Q: The target is a thioredoxin-like fold domain-containing protein from Alphaproteobacteria.

Target sequence: MGAPRPAGAATEVTPEPAPAVELIVLEARGCPMCQLFRDEIAPLYRASARARQAPLRFVDIAHTDIDTLGLAAPVEVIPTVIVMRDGVEIDRLVGYTGPEIFMRAVRLMLGESP

Starting minibinder: SREELRREFEENLREMVREMRREGFSEEDVRKAIAAKTGVDFAAFGGLFLNPFRLLRRAGLSREEVRAVRRILREEDIPLFPEGALEAMR

Here is the predicted structure of the unmutated complex.
């Protein structure tokens, strides 16, 4: 397992970029609105086709200094969902909106309607 | 110097928290002690949805001091929010 660098001599780059777009959910353990996000929105979003192209990734602010993430503005409210494209924040949703508003907002931010 | 003040802040805070944990103080007592030291009561002000580390910055702590608080809470496995806050809200 150690250093499997090699398997493919064929210009390989196939496996490694993380998804080009991800939704980073900034949260903390025990935060009430964050728990609602996990209970009500995350399952709905993960069942959608969009989740494969732009997966949710949860980041706990107690364990990660989010100042290191290159965010466009401070995060005053949790949960906050950051839309990251290629490591750059291109949009955000602040606070818990409930599942219907969240799914509509993500559709508009990610642009793939029909 | 400012760097020396930052090191002194972190060392003093860590020592306080470790002493409290050795003496059997609860997680809530430790959060109250940090609140007294920093002037920010996480439970009273952060409540349901505010980022407590931003509240610390708004209260005047430097970025480095906030990092120290985060490290200490993580080292001692003390959550930012008390258990059961959502249930109490409902």
């Amino acid at each position: 397992m150690g250093a499997p660098r090699p398997a493919g001599a064929a210009t390989e780059v196939t496996p490694e970029p993380a998804p080009a777009v991800e939704l980073i959910v900034l949260e903390a353990r025990g935060c009430p609105m964050c728990q609602l996000f996990r209970d009500e929105i995350a399952p709905l979003y993960r069942a959608s086709a969009r989740a494969r192209q732009a997966p949710l990734r949860f980041v706990d602010i107690a364990h990660t200094d989010i100042d290191t993430l290159g965010l466009a503005a401070p995060v005053e409210v949790i949960p906050t969902v950051i839309v990251m494209r290629d490591g750059v924040e291109i949009d955000r949703l602040v606070g818990y909106t409930g599942p219907e508003i969240f799914m509509r907002a993500v559709r508009l931010m990610l642009g793939e309607s029909p | 110097s400012r760097e020396e003040l930052r090191r002194e802040f972190e060392e003093n805070l860590r020592e306080m928290v470790r002493e409290m944990r050795r003496e059997g103080f609860s997680e809530e007592d430790v959060r109250k002690a940090i609140a007294a030291k920093t002037g920010v009561d996480f439970a009273a002000f952060g409540g349901l949805f505010l980022n407590p580390f931003r509240l610390l910055r708004r209260a005047g702590l430097s970025r480095e001091e906030v990092r120290a608080v985060r490290r200490i809470l993580r080292e001692e496995d003390i959550p930012l929010f008390p258990e059961g806050a959502l249930e109490a809200m409902r």

A: All structures and binding effects here are computed predictions, presumably reasonable but not measured.

Q: The first candidate is R54H. In binder helix 3, R54 lies against target P74 and forms a salt bridge with target E76. What happens?

A: It is predicted to be neutral, so the starting sequence remains the working design. Histidine loses the salt bridge but touches target V75 and E76, which may compensate.

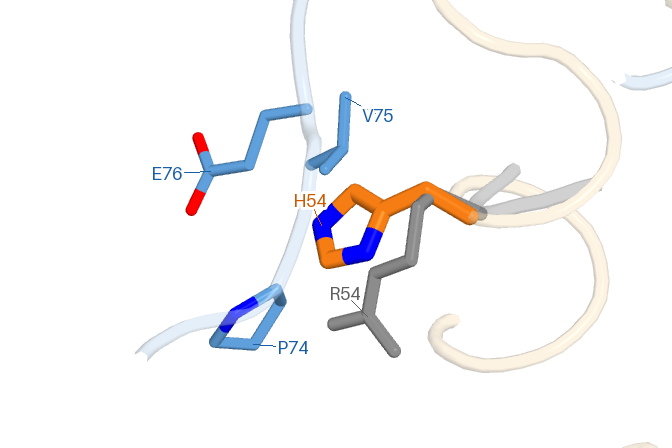
R54H beside target P74, V75 and E76, with the old side chain gray, the new one orange and target residues blue. These views use one predicted model apiece and draw its polar contacts as dashes; the description keeps to bonds found in a majority of the models.

Q: What about F49V with A85D? Binder loop residue F49 touches target M33 and V77 and shares a backbone hydrogen bond with target I78. Binder A85 meets target P32.

A: The pair ranks worse and is dropped. The binder cannot be placed reliably. Valine may be too short, or aspartate unwelcome beside a nonpolar proline.

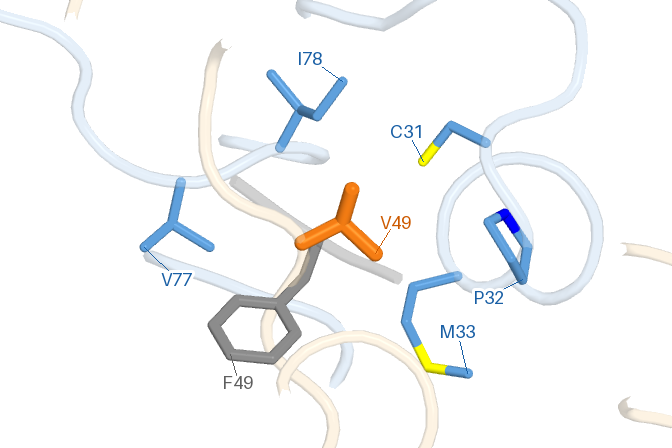
F49V with target M33, V77 and I78.

Q: Suppose R54H comes with A44M and V66I, at binder positions lacking steady target contact?

A: The ranking is about unchanged, and none is kept. H54 again meets target V75 and E76, while binder R63 now rests against target D67. The two hydrophobic replacements seem tolerated.

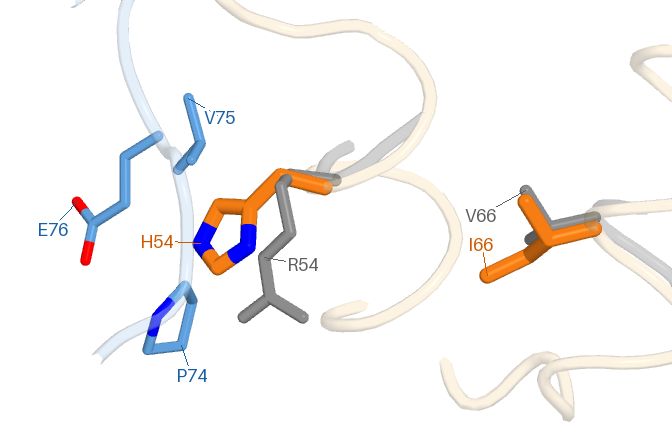
R54H and V66I, with target P74, V75 and E76.

Q: Next are F49G, R70K and L86F. Binder R70, in helix 4, hydrogen-bonds to the target's I61 backbone, touches its A62 and pairs with its D65. Binder L86, in helix 5, covers target P32, Q35 and L36.

A: The calculation disfavors this set, so the working design stands. No dependable complex emerges. Glycine removes the side chain covering target M33 and may loosen the loop, but any of the three could be responsible.

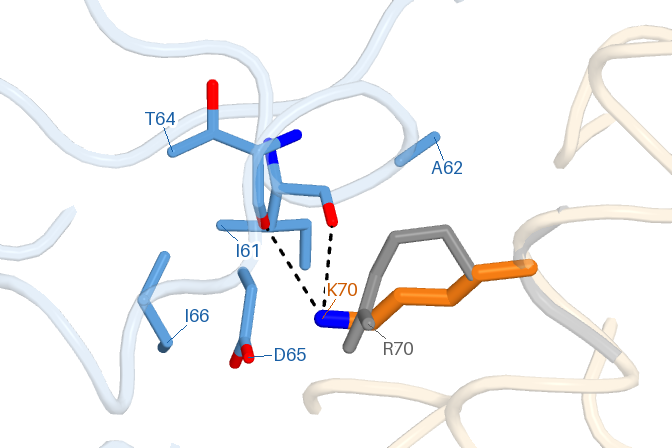
R70K near target I61, A62, T64 and D65.

Q: And D41Y, L48R and F49Q? Binder D41 has no steady partner, while L48 touches target P32 and makes a backbone hydrogen bond with target M33.

A: The modelled interface improves, and this becomes the working design. Q49 sits against target C31, P32, M33 and I78, retains the backbone bond to I78 and hydrogen-bonds to the M33 backbone. Y41 and R48 make no steady contact. Binder N51 gains contact with target I61, although binder R67, R74 and M89 each lose an interaction. Glutamine's amide may suit exposed backbone that a phenyl ring cannot hydrogen-bond to, but its contribution is not isolated.

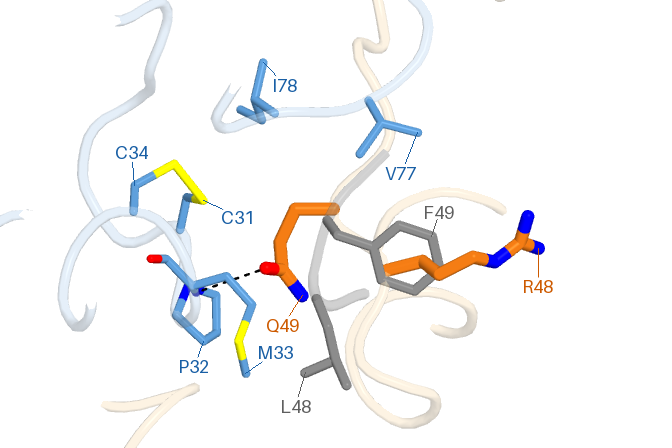
F49Q and L48R beside target C31, P32, M33 and I78.

Q: How do P52L, F81M and L86F fare? Binder P52 grazes target I61, loop residue F81 nestles against target A28, G30, C31 and I78, and L86 still covers target P32, Q35 and L36.

A: They rank far worse and are discarded. The binding position becomes uncertain. Losing the flat ring at 81 or the rigid proline in helix 3 could each be costly.

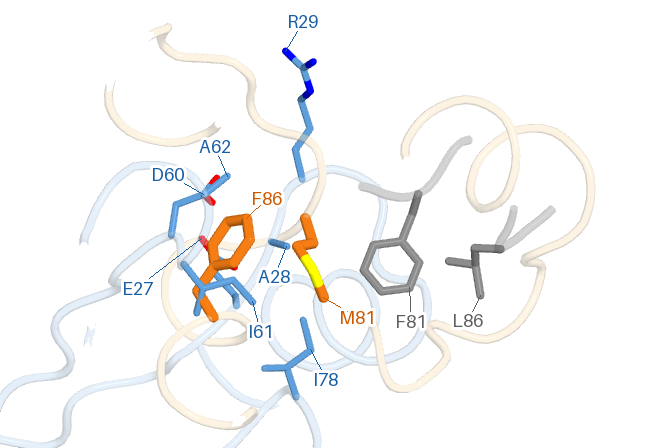
F81M and L86F laid onto the earlier design's pose, with target A28, R29, I61 and I78.

Q: What does E10L do alone? Binder E10, in helix 1, has no steady target contact.

A: It is predicted to be beneficial and joins the working design. L10 also stays off the interface, but binder R63 gains a salt bridge to target D65 and contact with target D67. Leucine favors helices and might steady the fold, an indirect effect.

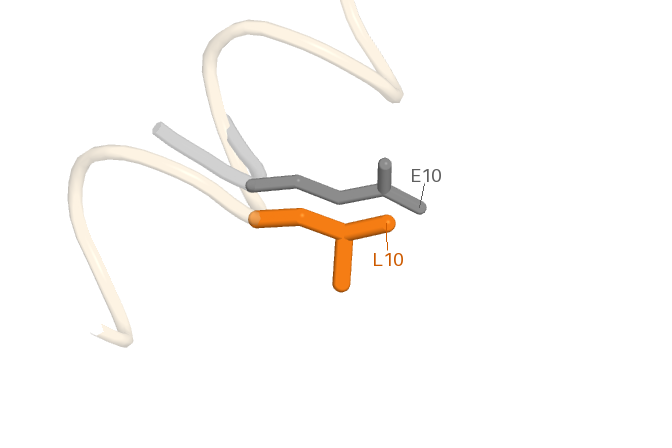
E10L, with no target residue close enough to draw.

Q: What about R54H on this background, where R54 touches target P74, V75 and E76 and keeps its salt bridge?

A: Now it is expected to be a much weaker binder, and arginine stays. No trustworthy arrangement is found. The same substitution was neutral earlier, so its cost apparently depends on the surrounding sequence; the contacts do not explain why.

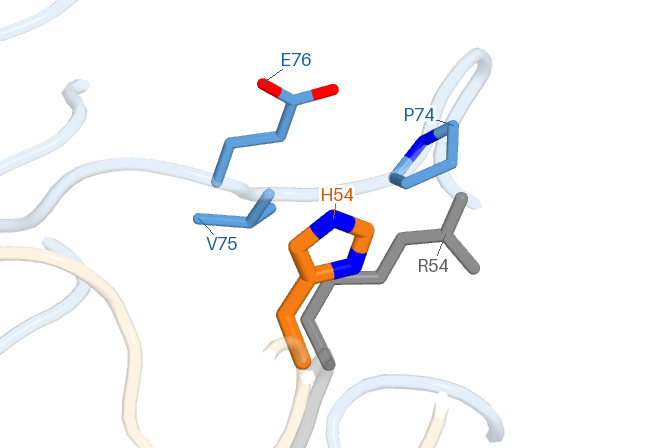
R54H with target P74, V75 and E76.

Q: And A44S, in binder helix 2, where alanine has no steady partner on the target?

A: It is strongly disfavored and left out, with no reliable placement. Methionine was tolerated in an earlier combination, so serine's polarity or weaker helix preference seems likelier to matter than size.

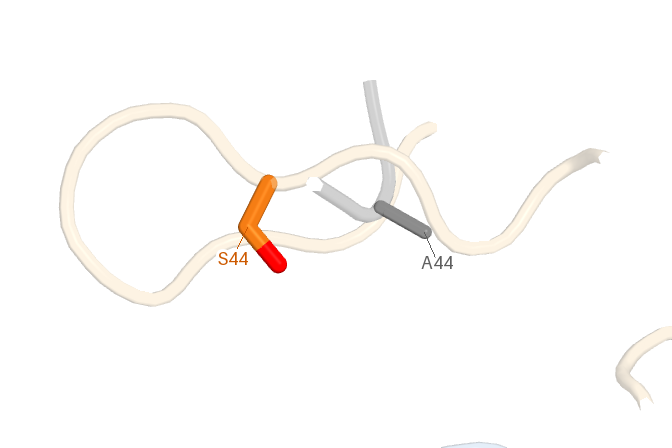
A44S laid onto the earlier design's pose, with no target residue close enough to draw.

Q: Next come Q49F and F53V. Binder Q49 contacts target C31 to M33 and I78, while F53, in helix 3, leans on target I61 and A62.

A: This candidate ranks far worse and is set aside. Its contacts cannot be read with confidence. Phenylalanine lacks the amide, and valine may fall short of the hydrophobic patch; the effects cannot be separated.

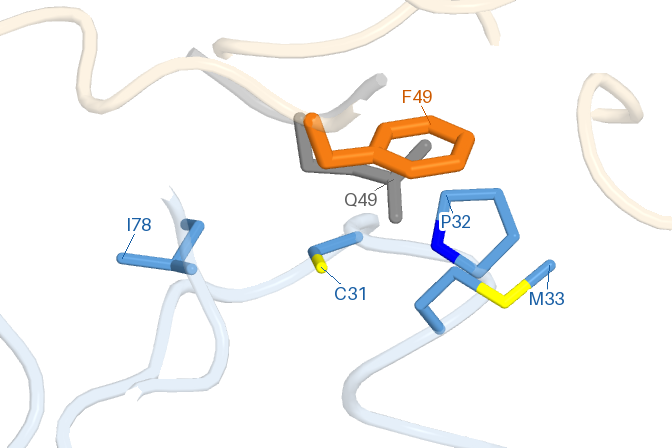
Q49F beside target C31, P32, M33 and I78.

Q: What of R70K alone? The arginine still engages target I61, A62 and D65.

A: The modelled interface deteriorates sharply, so R70 stays. Lysine hydrogen-bonds to the target's I61 and T64 backbones and touches its A62, but loses the D65 salt bridge. Binder L80 also leaves target I61 and A62. Charge alone seems insufficient: arginine's broad guanidinium group can probably serve backbone and carboxylate together.

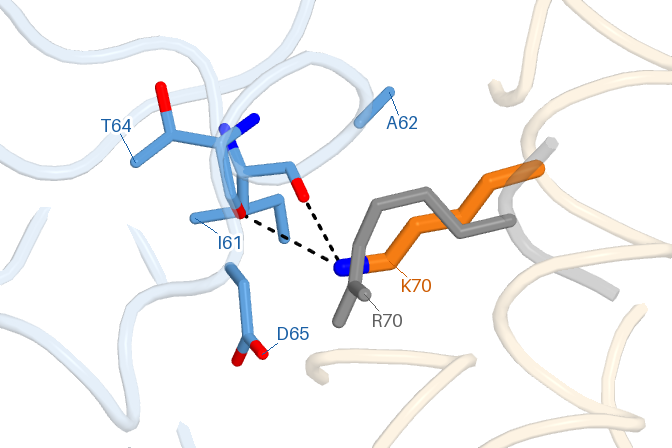
R70K with target I61, A62, T64 and D65.

Q: How about L50S, F53W and A85P? Binder L50 brushes target E76 and V77, F53 meets target I61 and A62, and A85 just reaches target P32.

A: Together they are predicted to be highly deleterious and are not kept. The complex is poorly defined. Tryptophan may crowd the patch, serine removes hydrophobic surface, and proline could disturb helix 5.

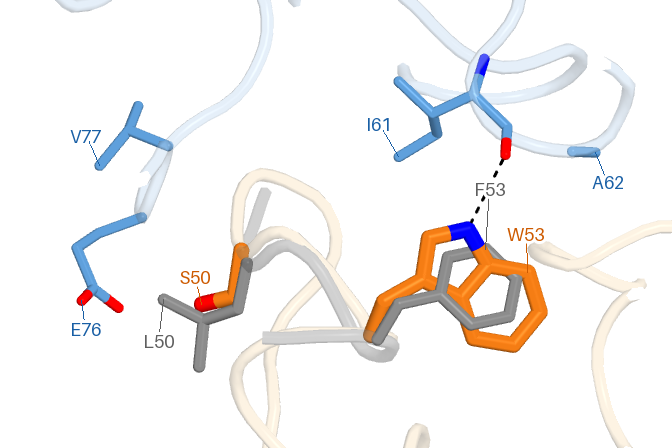
F53W and L50S near target I61, A62, E76 and V77.

Q: And R63H, R74H and L86F? In binder helix 4, R63 pairs with target D65 and D67, and R74 touches target H63. Binder L86 contacts target P32.

A: A weaker binder is expected, so the working design is unchanged. The binder's new H63 hydrogen-bonds to target D65 and touches D67, without salt bridges. H74 retains its contact, and F86 reaches target P32, Q35 and L36. Mostly uncharged histidine probably suits the acidic patch less well, though it is not tested alone.

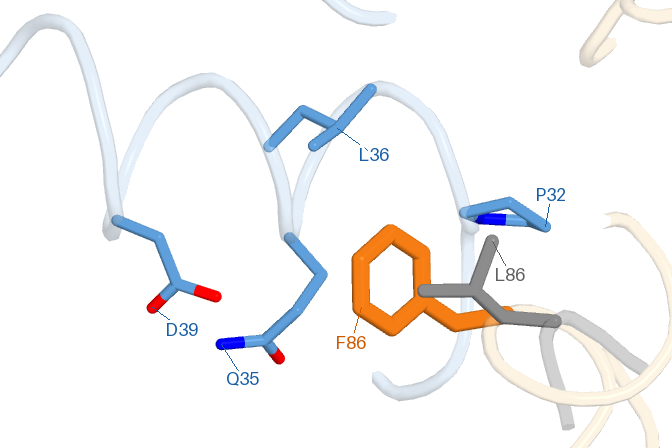
L86F beside target P32, Q35 and L36.

Q: What about V30I with G39E, both in binder helix 2 and without steady target contacts?

A: The calculation favors them, and both enter the working design. Neither new residue engages the target steadily, so contacts do not explain the gain. Replacing a flexible glycine may stabilize the helix, or isoleucine may improve internal packing.

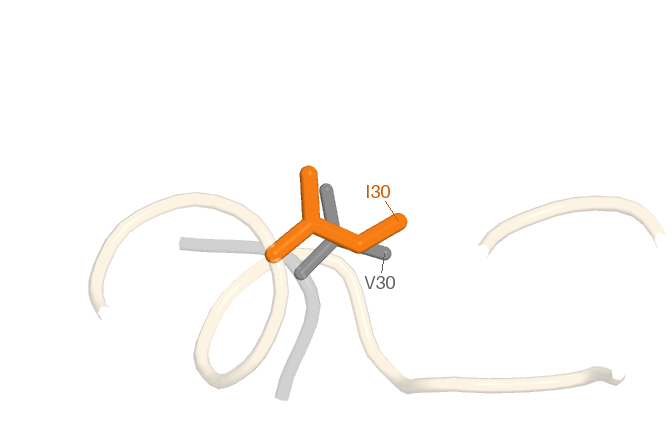
V30I, with no target residue close enough to draw.

Q: Next are R54F, R70L and L80Y. The binder's arginines pair with target E76 and D65 respectively, and loop residue L80 rests on target I61 and A62.

A: The candidate ranks far worse and is dropped. F54 still touches target P74 and E76, and L70 only target A62, while Y80 shifts to target A28 and R29. Both salt bridges vanish, as does that between binder R58 and target E76. Binder F53 loses target I61, which P52 picks up. Nonpolar replacements plausibly leave the acidic surface poorly matched, and the shift at 80 may add to the cost.

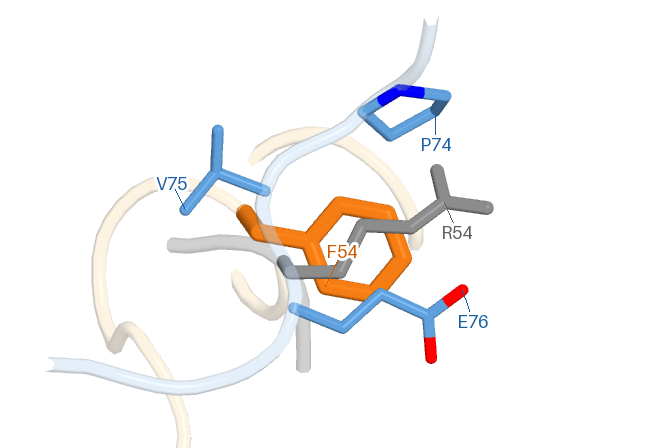
R54F with target P74, V75 and E76.

Q: What follows from D77E, L86F and M89I? Binder D77 forms a salt bridge with target R29, L86 meets target P32, Q35 and L36, and M89 has no steady partner.

A: The modelled interface deteriorates, and none is retained. E77 loses target R29, F86 loses target Q35, and I89 stays unengaged. Glutamate's extra length may misplace the charge. Every candidate containing L86F so far ranks worse, but always with other substitutions present.

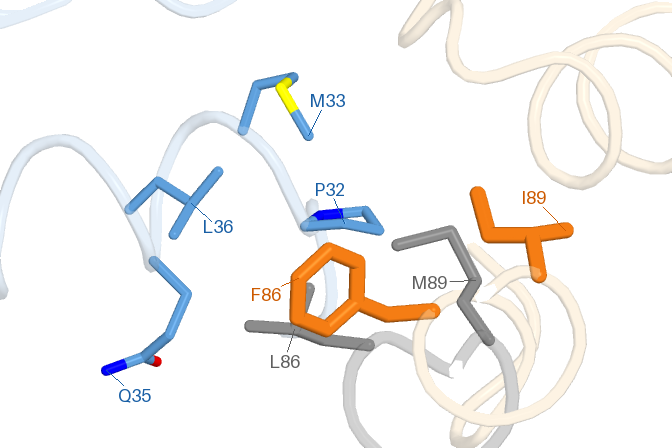
L86F and M89I near target P32, M33, Q35 and L36.

Q: And F81K alone, replacing the ring against target A28, G30, C31 and I78?

A: It is strongly disfavored, so F81 stays. The binder finds no convincing position. A flexible, charged lysine is probably a poor substitute for a flat ring on this largely nonpolar surface.

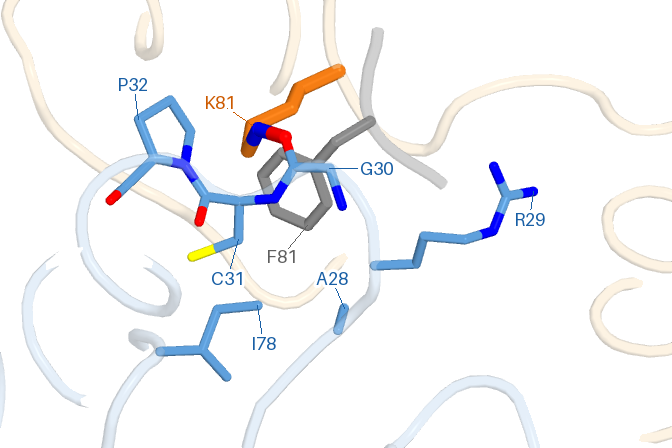
F81K with target A28, G30, C31 and I78.

Q: What about L80A, shortening the side chain that meets target I61 and A62?

A: It is expected to give a much weaker binder and is not adopted. Alanine only skims target R29, suggesting that leucine's reach is needed to cover the hydrophobic patch.

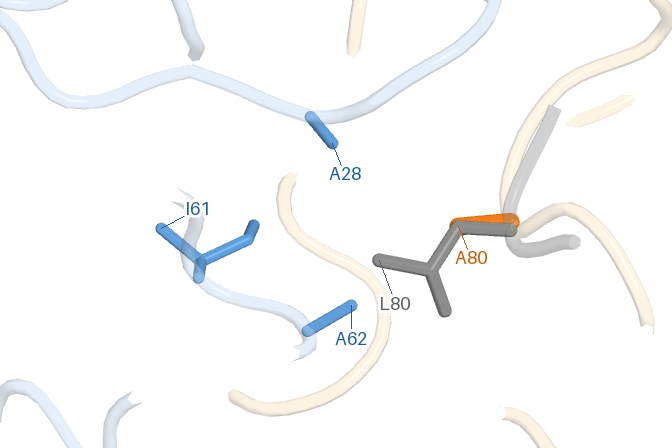
L80A near target A28, I61 and A62.

Q: Which design is best overall?

A: The working design carrying E10L, V30I, G39E, D41Y, L48R and F49Q ranks far better than the start, with a confidently predicted interface.

Final sequence: SREELRREFLENLREMVREMRREGFSEEDIRKAIAAKTEVYFAAFGGRQLNPFRLLRRAGLSREEVRAVRRILREEDIPLFPEGALEAMR

In this model the binder's central loop sits differently. Q49 touches target M33, V77, G95 and Y96 and hydrogen-bonds to the Y96 backbone, while binder L50 supplies the backbone bond to target I78. Binder A44 meets target P32, and binder E83 pairs with target R29.

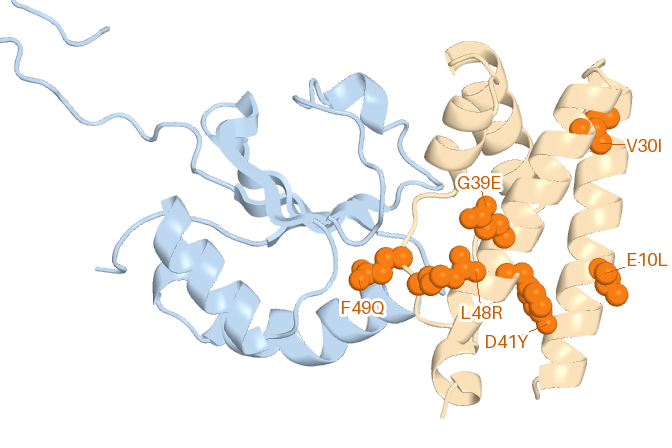
The final complex, with the target pale blue, the binder pale orange and side chains that differ from the start as orange spheres.

Q: So what does this target want from a binder?

A: The predictions favor hydrophobic contacts bordered by complementary charges. Binder F81 supplies a ring against target A28, G30, C31 and I78; F53 and L80 cover target I61 and A62; and L86 fits target P32, Q35 and L36. Binder L50 and N51 pair backbones with target I78 and E76, with glutamine at 49 in the favored combination.

Around these, binder R70 serves target D65, R63 meets target D67, and R54 and R58 face target E76, while acidic D77 and E83 answer target R29. Single substitutions give the clearest support for R70, L80, F81 and, depending on background, R54.

The predictions argue against replacing those arginines, even with lysine at 70, and against shrinking L80, charging position 81 or putting serine at 44. They also favor some helix substitutions away from the interface, such as E10L, possibly because these support the binder's fold.